Mutations in a minibinder against a Salinicoccus molybdenum cofactor guanylyltransferase

The starting design was a 63-residue minibinder that laid two helices against a probable molybdenum cofactor guanylyltransferase from Salinicoccus. Its first helix ran across a target helix, a strand and the neighbouring loops, while its second met the end of that target helix. All structures and changes in binding described here were predicted by computation, and none was checked experimentally.

Target sequence: MTETIGIVLAGGNSTRFGEDKAFFELEGRPMYRHALDALVEAGRCDRIAISTNARLKAHFNGYQTVVDHPEFQDQGPLGGLFALAEAFPGQRLLVVTCDAPYVSPSWLQILHDRAVEHKDAIIVTKEGERLHPLIAVYQGSDLSKTIRQLLEENRRSMRALFEKKEMIEVDAALHDIDNGTFMNINRKTDIH

Starting binder sequence: QLTLEELEKYYREYRQLMYEAFYLKNQADMKGDKEKAKYYGKLYKKYRRIVQALKAAMAKKKQ

Backbone model:
């Protein structure tokens, strides 16, 4: 039976932020907690894991951590996704970046429920003309194999994956989603 | 009967209980402790149901 694994992406080196972004306090909680808490409140995850790096993994007590696979270190988000697909073979990965702390539980429910209806499709958040590949569902029995092929071809973009697998865009405009829900916090000046 | 301010207070309190229950369920899952995972899973679902009801009540107050 396919489980849904909630994934918080918390492993980037944020030189523009000047410190480890995942642990920066935003509204009384570390940044990573906003994504994690939204996944918990959404009520669709059987488990939660945190995608991070070796330096930070010890800071995430109580949750399984996944770091880059030894074969494909520093390959960007696609490399991290490969490690997740290997750690949770055949499972549904409901992914939220800690960079987007305002993603709502209701939006995560919409993505998940669409993924259940389309077992082999990637479900991606669309906001206007912009895709948010780090607020998305990754699944399908061929996921790790497909990513491995791309990485072996030195293709590291998430878009390359969308060319290889069925992808369904879920348009925020059709679901009365608040402006700013998908806002990335990339600098301290983005915070009020 | 409850004010918006009281609903918001209970929402924050029950959210914390919900988060803690899920955390303990996740730890039990990692350890392979199926009995604890089931127990905390039930608590998580109970608290989540309360959280959803409080959100709905707050939304109604804002109309």
């Amino acid at each position: 039976m396919t489980e849904t694994i909630g994934i918080v992406l918390a492993g980037g080196n944020s030189t523009r932020f000047g410190e480890d972004k995942a642990f920066f306090e935003l509204e009384g909680r570390p940044m990573y907690r906003h994504a994690l808490d939204a996944l918990v409140e959404a009520g669709r995850c059987d488990r939660i894991a945190i995608s991070t790096n070796a330096r930070l993994k010890a800071h995430f007590n109580g949750y399984q951590t996944v770091v880059d696979h030894p074969e494909f270190q520093d390959q960007g988000p696609l490399g991290g996704l490969f490690a997740l697909a290997e750690a949770f073979p055949g499972q549904r990965l409901l992914v939220v970046t800690c960079d987007a702390p305002y993603v709502s539980p209701s939006w995560l429910q919409i993505l998940h429920d669409r993924a259940v209806e389309h077992k082999d499709a990637i479900i991606v958040t669309k906001e206007g003309e912009r895709l948010h590949p780090l607020i998305a569902v990754y699944q399908g029995s061929d996921l790790s194999k497909t990513i491995r092929q791309l990485l072996e071809e030195n293709r590291r973009s998430m878009r390359a994956l969308f060319e290889k697998k069925e992808m369904i865009e879920v348009d925020a405009a059709l679901h009365d989603i608040d402006n700013g829900t998908f806002m990335n916090i990339n600098r301290k000046t983005d915070i009020h | 009967q409850l004010t918006l301010e009281e609903l918001e207070k209970y929402y924050r309190e029950y959210r914390q209980l919900m988060y803690e229950a899920f955390y303990l369920k996740n730890q039990a899952d990692m350890k392979g402790d199926k009995e604890k995972a089931k127990y905390y899973g039930k608590l998580y679902k109970k608290y989540r149901r309360i959280v959803q009801a409080l959100k709905a009540a707050m939304a109604k107050k804002k109309q």

On the binder's first helix, Met18, Tyr19 and Phe22 gathered around target Val40, and Phe22, Tyr23, Asn26 and Met30 lay against target Tyr63. Binder Tyr11 hydrogen-bonded to target Glu41. From the second helix, Lys55 formed a salt bridge with the same glutamate, and Tyr44 and Arg48 bonded to the nearby target backbone. Each design was made by mutating the best binder so far, called the template.

Design 1 made two changes to the binder, Y19L and F22Y, and the predicted outcome for binding was an improvement. Binder Leu19 covered target Asp37 and Val40 as the tyrosine had. Binder Tyr22 gave up target Arg47 but kept its ring against Val40, Ile48 and Tyr63, and added a hydrogen bond to the target's Cys45 backbone. The new hydroxyl or the more compact leucine may have helped, but their effects were not separated. This design became the template.

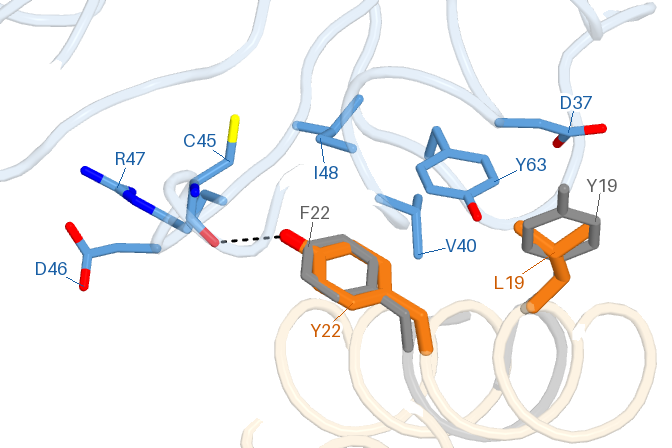
F22Y and Y19L near target Asp37, Val40, Cys45, Ile48 and Tyr63, with old side chains in gray, new ones in orange and target residues in blue. Throughout, dashed lines are the polar contacts of just the one model drawn; only those that persist from model to model count as bonds in the text.

Next to the template, design 2, with Y44L and K55R, was predicted to bind worse. Binder Tyr44 had rested on target Val40 and bonded to its backbone, whereas leucine, shorter and without a hydroxyl, hardly reached it. Binder Arg55 preserved the salt bridge to target Glu41 and touched target Pro105. New backbone bonds from binder Arg48 and Gln52 apparently did not offset the losses, which included the bond from binder Tyr22. The template was retained.

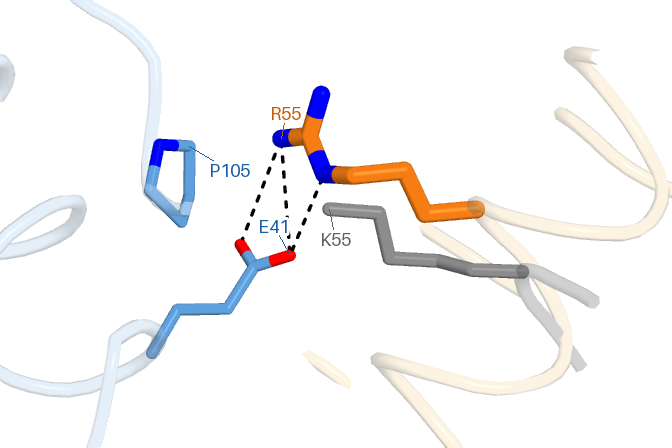
K55R beside target Glu41 and Pro105.

Design 3 combined M18N, Y22I and M30H: a far worse binder in the prediction, and one that sat differently on the target. Binder Asn18 lost methionine's contact with target Glu41, and binder Ile22 left target Val40, Cys45 and Ile48 to lie against Gly62 and Tyr63. Binder His30 now met target Glu25 and Pro30. Removing so much nonpolar surface from one helical face probably undermined the original arrangement, and the mutations were discarded.

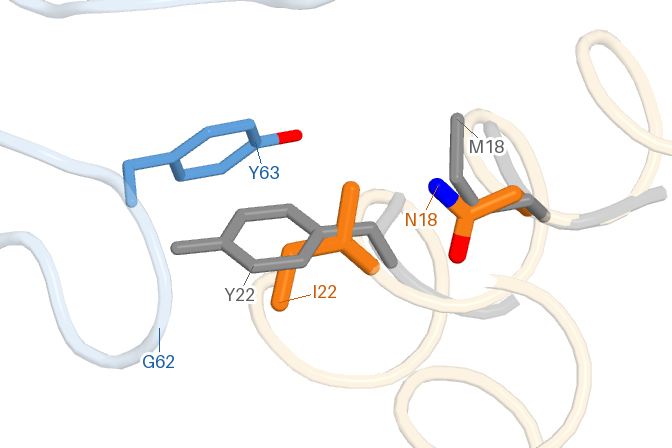
Y22I and M18N with target Gly62 and Tyr63, the old binder superimposed on the new pose.

Taken together, R15D and L19F in design 4 appeared to disfavor predicted binding strongly. Binder Arg15 had been close to the like-charged target Arg29, but aspartate exchanged this for a likely repulsion from target Glu41, which also lost its hydrogen bond from binder Tyr11. Binder Phe19 touched the same residues as leucine. The acid beside Glu41 was a plausible cause, although the larger ring may have contributed. Neither mutation was kept.

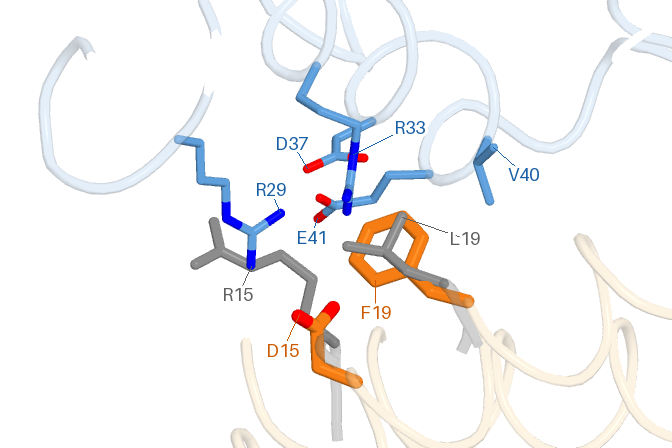
L19F and R15D among target Arg29, Asp37, Val40 and Glu41.

In design 5 the binder was altered by N26Q and G41K, and its modelled grip on the target tightened. In the template, binder Asn26 had only leaned on target Tyr63; the longer glutamine did so while also bonding to the backbone of target Ile48. Asparagine had made that bond in the starting design, however, so the bond was an incomplete explanation. Binder position 41 made no lasting contact before or after, although replacing glycine could have steadied the second helix. Both mutations were carried forward.

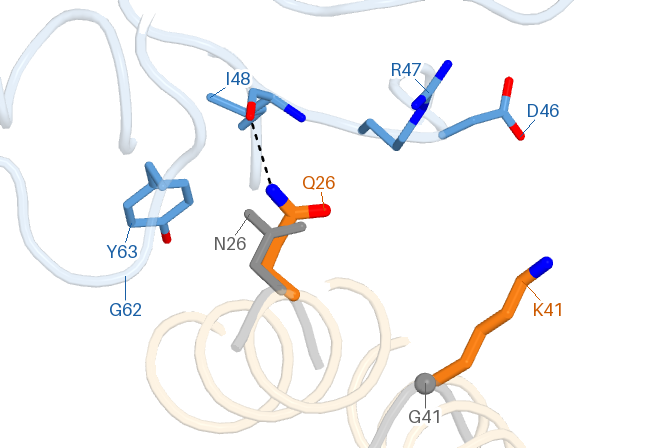
N26Q and G41K, shown with target Arg47, Ile48, Gly62 and Tyr63.

With Y11N and Q26Y in place, predicted binding fell sharply in design 6. The mutations replaced binder side chains that had hydrogen-bonded to target Glu41 and to the target's Ile48 backbone. The variant could not be placed reliably on the target, so no new contacts were available to explain the fall, and it was set aside.

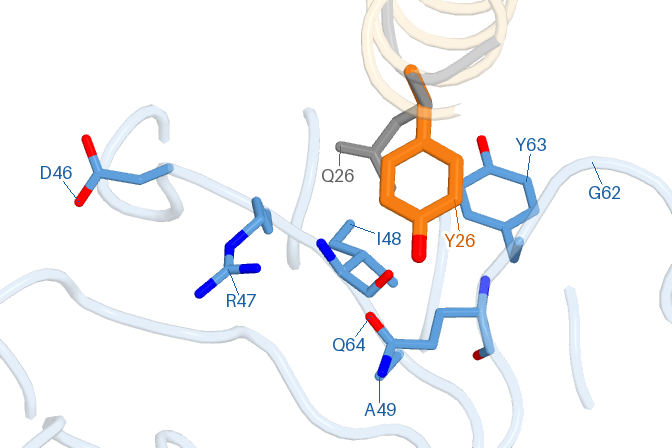
Q26Y near target Ile48, Gly62 and Tyr63, with the variant superimposed on the template's pose.

Design 7 introduced M18L, L19F and V51E, and the computed result was a decline in binding. Binder Met18 had reached target Glu41, whereas leucine only grazed target Val40. Binder Glu51 stayed against Glu41 as valine had, but brought a negative charge to it, and binder Phe19 kept leucine's partners. Charge repulsion and lost packing were both possible causes. The template stood.

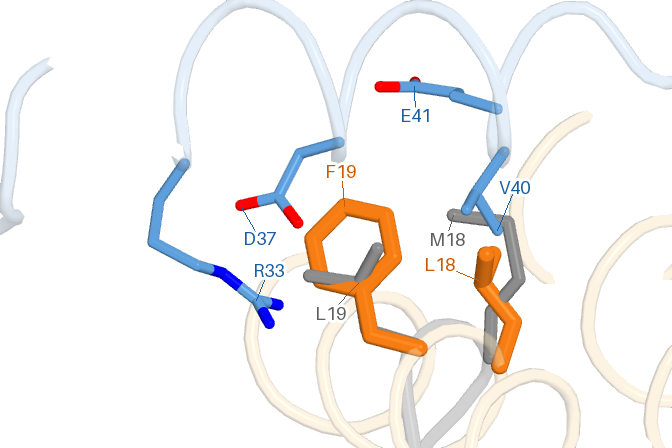
L19F and M18L facing target Asp37, Val40 and Glu41.

Compared with the template, design 8, carrying L19R and Q26M, was expected to bind worse. Binder Arg19 formed salt bridges with target Asp37 and Glu41, but gave up leucine's contact with target Val40 and approached the positive target Arg29. Binder Met26 still touched target Tyr63 but lacked an amide to bond to the backbone, and binder Tyr11 lost its hydrogen bond too. The added charge pairs seemingly did not repay these costs, and the design was dropped.

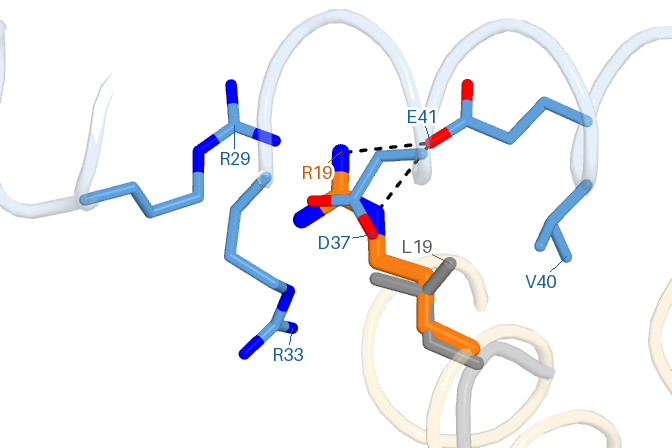
L19R among target Arg29, Asp37, Val40 and Glu41.

Design 9 carried R15V, L19Y and Q27Y: by prediction, a much poorer binder. In the template, Arg15 had paired with target Glu41, Leu19 had covered target Asp37 and Val40, and Gln27 had touched target Gly62. No dependable arrangement of the new complex emerged, leaving the cause unresolved and the template unchanged.

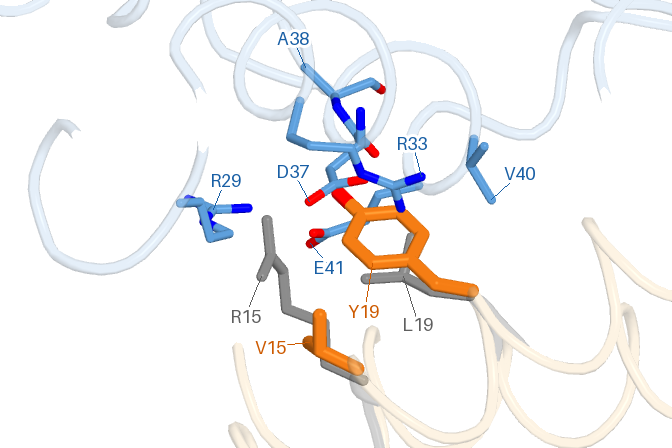
L19Y and R15V near target Arg29, Asp37, Val40 and Glu41, with the variant overlaid on the template's pose.

As a group, R15K, Y44S and K55Y in design 10 appeared to weigh heavily against modelled binding. Binder Lys15 maintained arginine's salt bridge to target Glu41, but binder Ser44 and Tyr55 made no stable contact. This removed the second helix's hold on target Val40 and its charge pair with Glu41, and binder Arg48 lost its backbone bonds as well. That helix had probably become poorly anchored. None of the mutations was retained.

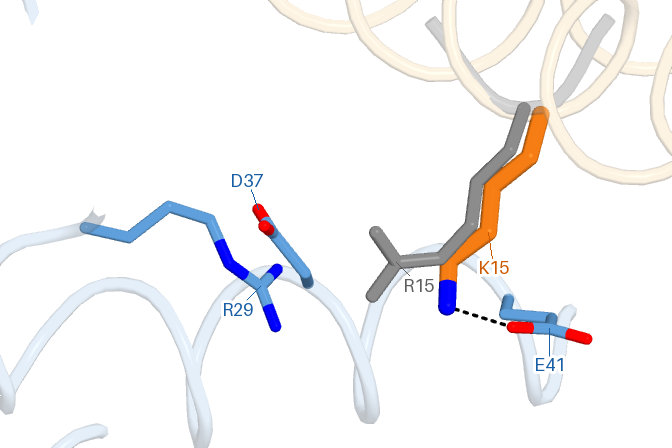
R15K beside target Arg29, Asp37 and Glu41.

Design 11 altered the binder by L19Y, Q26N and K46A, which loosened its predicted grip. Binder Tyr19 kept leucine's partners, and binder position 46 remained out of steady contact. Binder Asn26 bonded to the target backbone at Gly62 as well as at Ile48, where glutamine had bonded. The contacts did not explain the decline, and the template was kept.

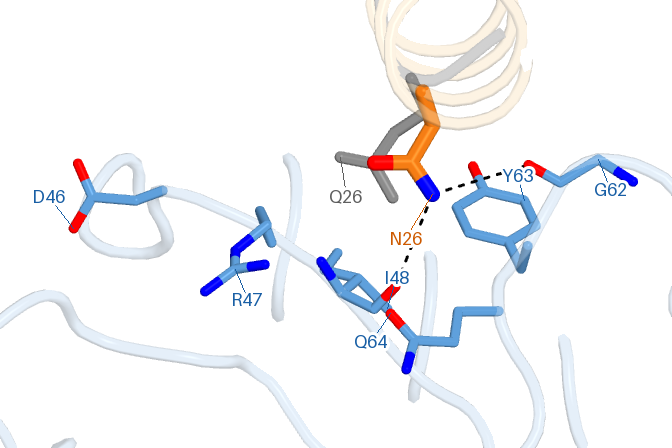
Q26N next to target Ile48, Gly62, Tyr63 and Gln64.

With Q26T and R48P in design 12, computed binding dropped steeply. The short binder Thr26 lost glutamine's bond to target Ile48 and only brushed target Gly62 and Tyr63. Binder Pro48 still touched target Gly43 but could not reproduce arginine's bonds to the backbone of target Glu41 and Ala42. Proline also tends to disrupt helices, which may have added to the cost. The design was not carried forward.

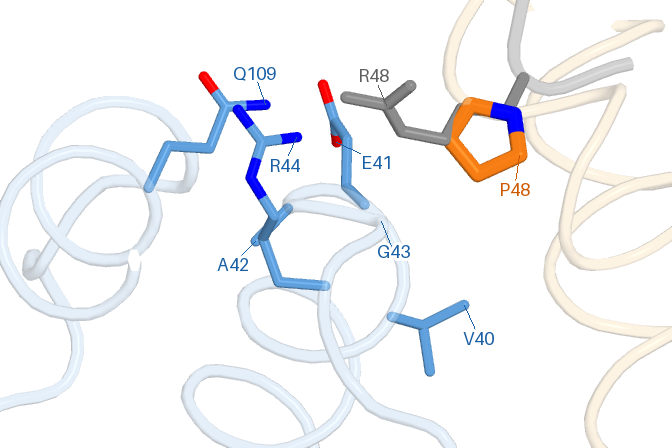
R48P beside target Glu41, Ala42, Gly43 and Arg44.

Design 13 made the changes M18V and Q26G, and the predicted outcome was a large decline in binding. Binder Val18 left target Glu41 and scarcely reached target Val40, while binder Gly26 had no side chain to offer target Ile48 or Tyr63. Binder Tyr11, Val51 and Lys55 also lost hold of Glu41. Shrinking both side chains probably left the interface underfilled, and glycine may have weakened the helix. Both were rejected.

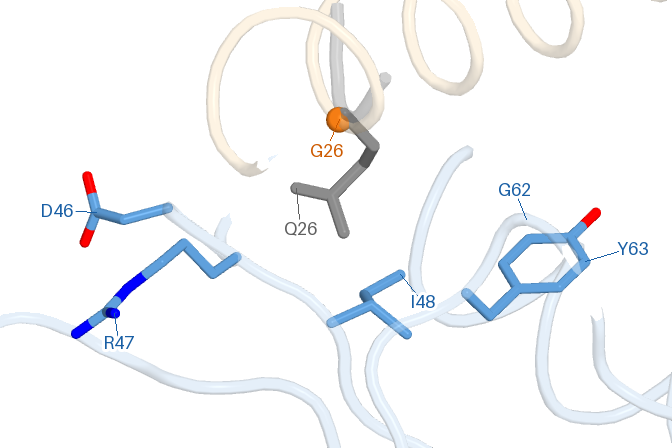
Q26G opposite target Arg47, Ile48, Gly62 and Tyr63.

Next to the template, design 14, with Q16E, D29I and R48H, was predicted to bind better. Binder positions 16 and 29 had lacked steady contacts; now Glu16 formed a salt bridge with target Arg29, and Ile29 lightly touched target Arg47. Binder His48 lost arginine's bond to target Ala42, but kept the one to the target's Glu41 backbone and nestled against Glu41 and Gly43. The like-charge encounter with target Arg44 disappeared. Better charge matching was a reasonable explanation, though no mutation was tested alone. This design became the template.

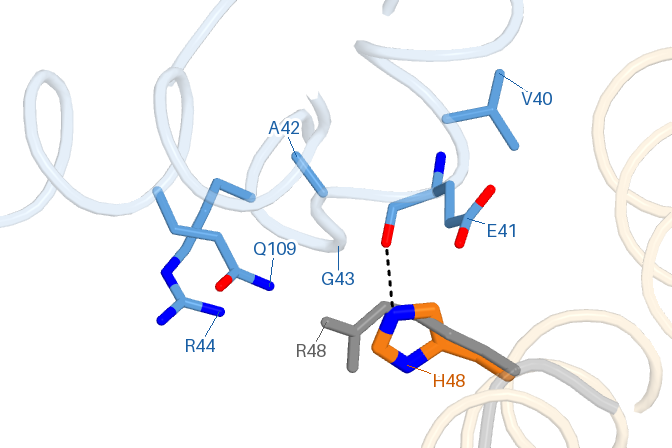
R48H beside target Glu41, Ala42, Gly43 and Arg44.

Design 15 paired M30W with H48Y: a weaker binder, as modelled. Binder Met30 had spanned target Gly62, Tyr63 and Gln64, whereas tryptophan met only Gly62. Binder Tyr48 bonded to the backbone of target Ala42 in place of Glu41. Binder Tyr22 lost its backbone bond and binder Tyr23 its packing, suggesting that the larger rings disturbed the fit. The template remained in place.

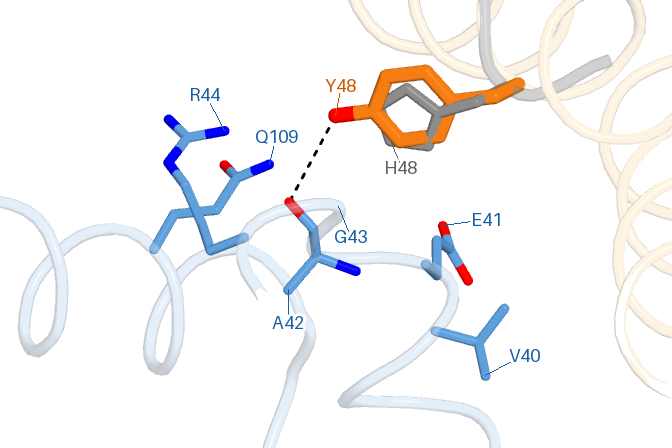
H48Y beside target Glu41, Ala42, Gly43 and Arg44.

With Y22F and Y23G in design 16, predicted binding stayed about level. Binder Phe22 lost the bond to target Cys45 but kept the ring's packing and added target Arg47. Binder Gly23 only skimmed target Gly62 and Tyr63, on which tyrosine had rested. Unless the changes offset each other, neither the hydroxyl at position 22 nor the ring at position 23 was essential. The template was not replaced.

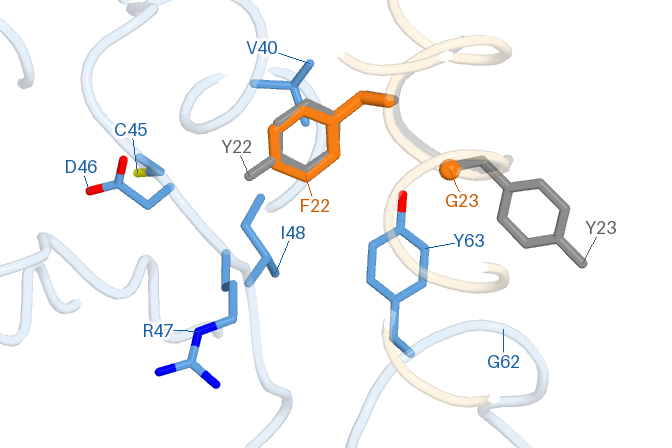
Y22F and Y23G with target Val40, Cys45, Arg47, Ile48, Gly62 and Tyr63.

The best design overall was design 14, which differed from the start by Q16E, Y19L, F22Y, N26Q, D29I, G41K and R48H. It was predicted to bind far better than the starting design, and its interface was modelled with confidence.

Final binder sequence: QLTLEELEKYYREYRELMLEAYYLKQQAIMKGDKEKAKYYKKLYKKYHRIVQALKAAMAKKKQ

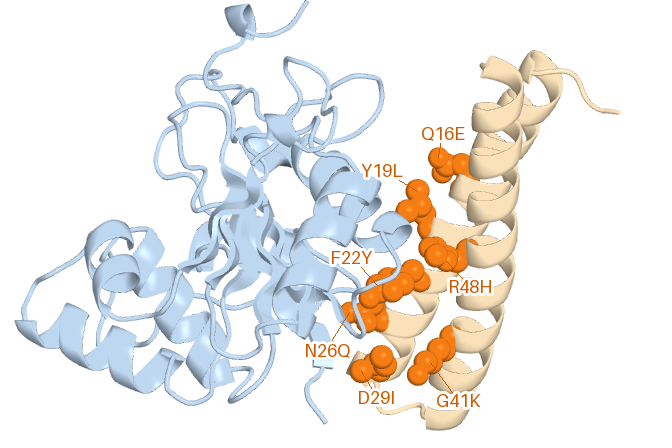
The whole final complex, with the target in pale blue, the binder in pale orange and side chains that differ from the start as orange spheres.

The predictions favored a binder that covered target Val40, Ile48 and Tyr63 with nonpolar surface while bonding to the adjacent backbone. On the binder, this meant methionine at 18 and 30, leucine at 19, an aromatic ring at 22, glutamine at 26 and tyrosine at 44. Target Glu41 was best surrounded by binder Tyr11, Val51 and positive side chains at 15 and 55. An acid at binder position 16 suited target Arg29, and histidine at 48 suited the neighbourhood of target Arg44, while binder position 23 appeared tolerant.

The predictions disfavored binders with acids at 15 or 51, short side chains at 18, 26 or 44, aromatic residues or arginine at 19, tryptophan at 30, or proline or tyrosine at 48. Because every design changed more than one residue, each of these preferences was inferred from mutations made in combination.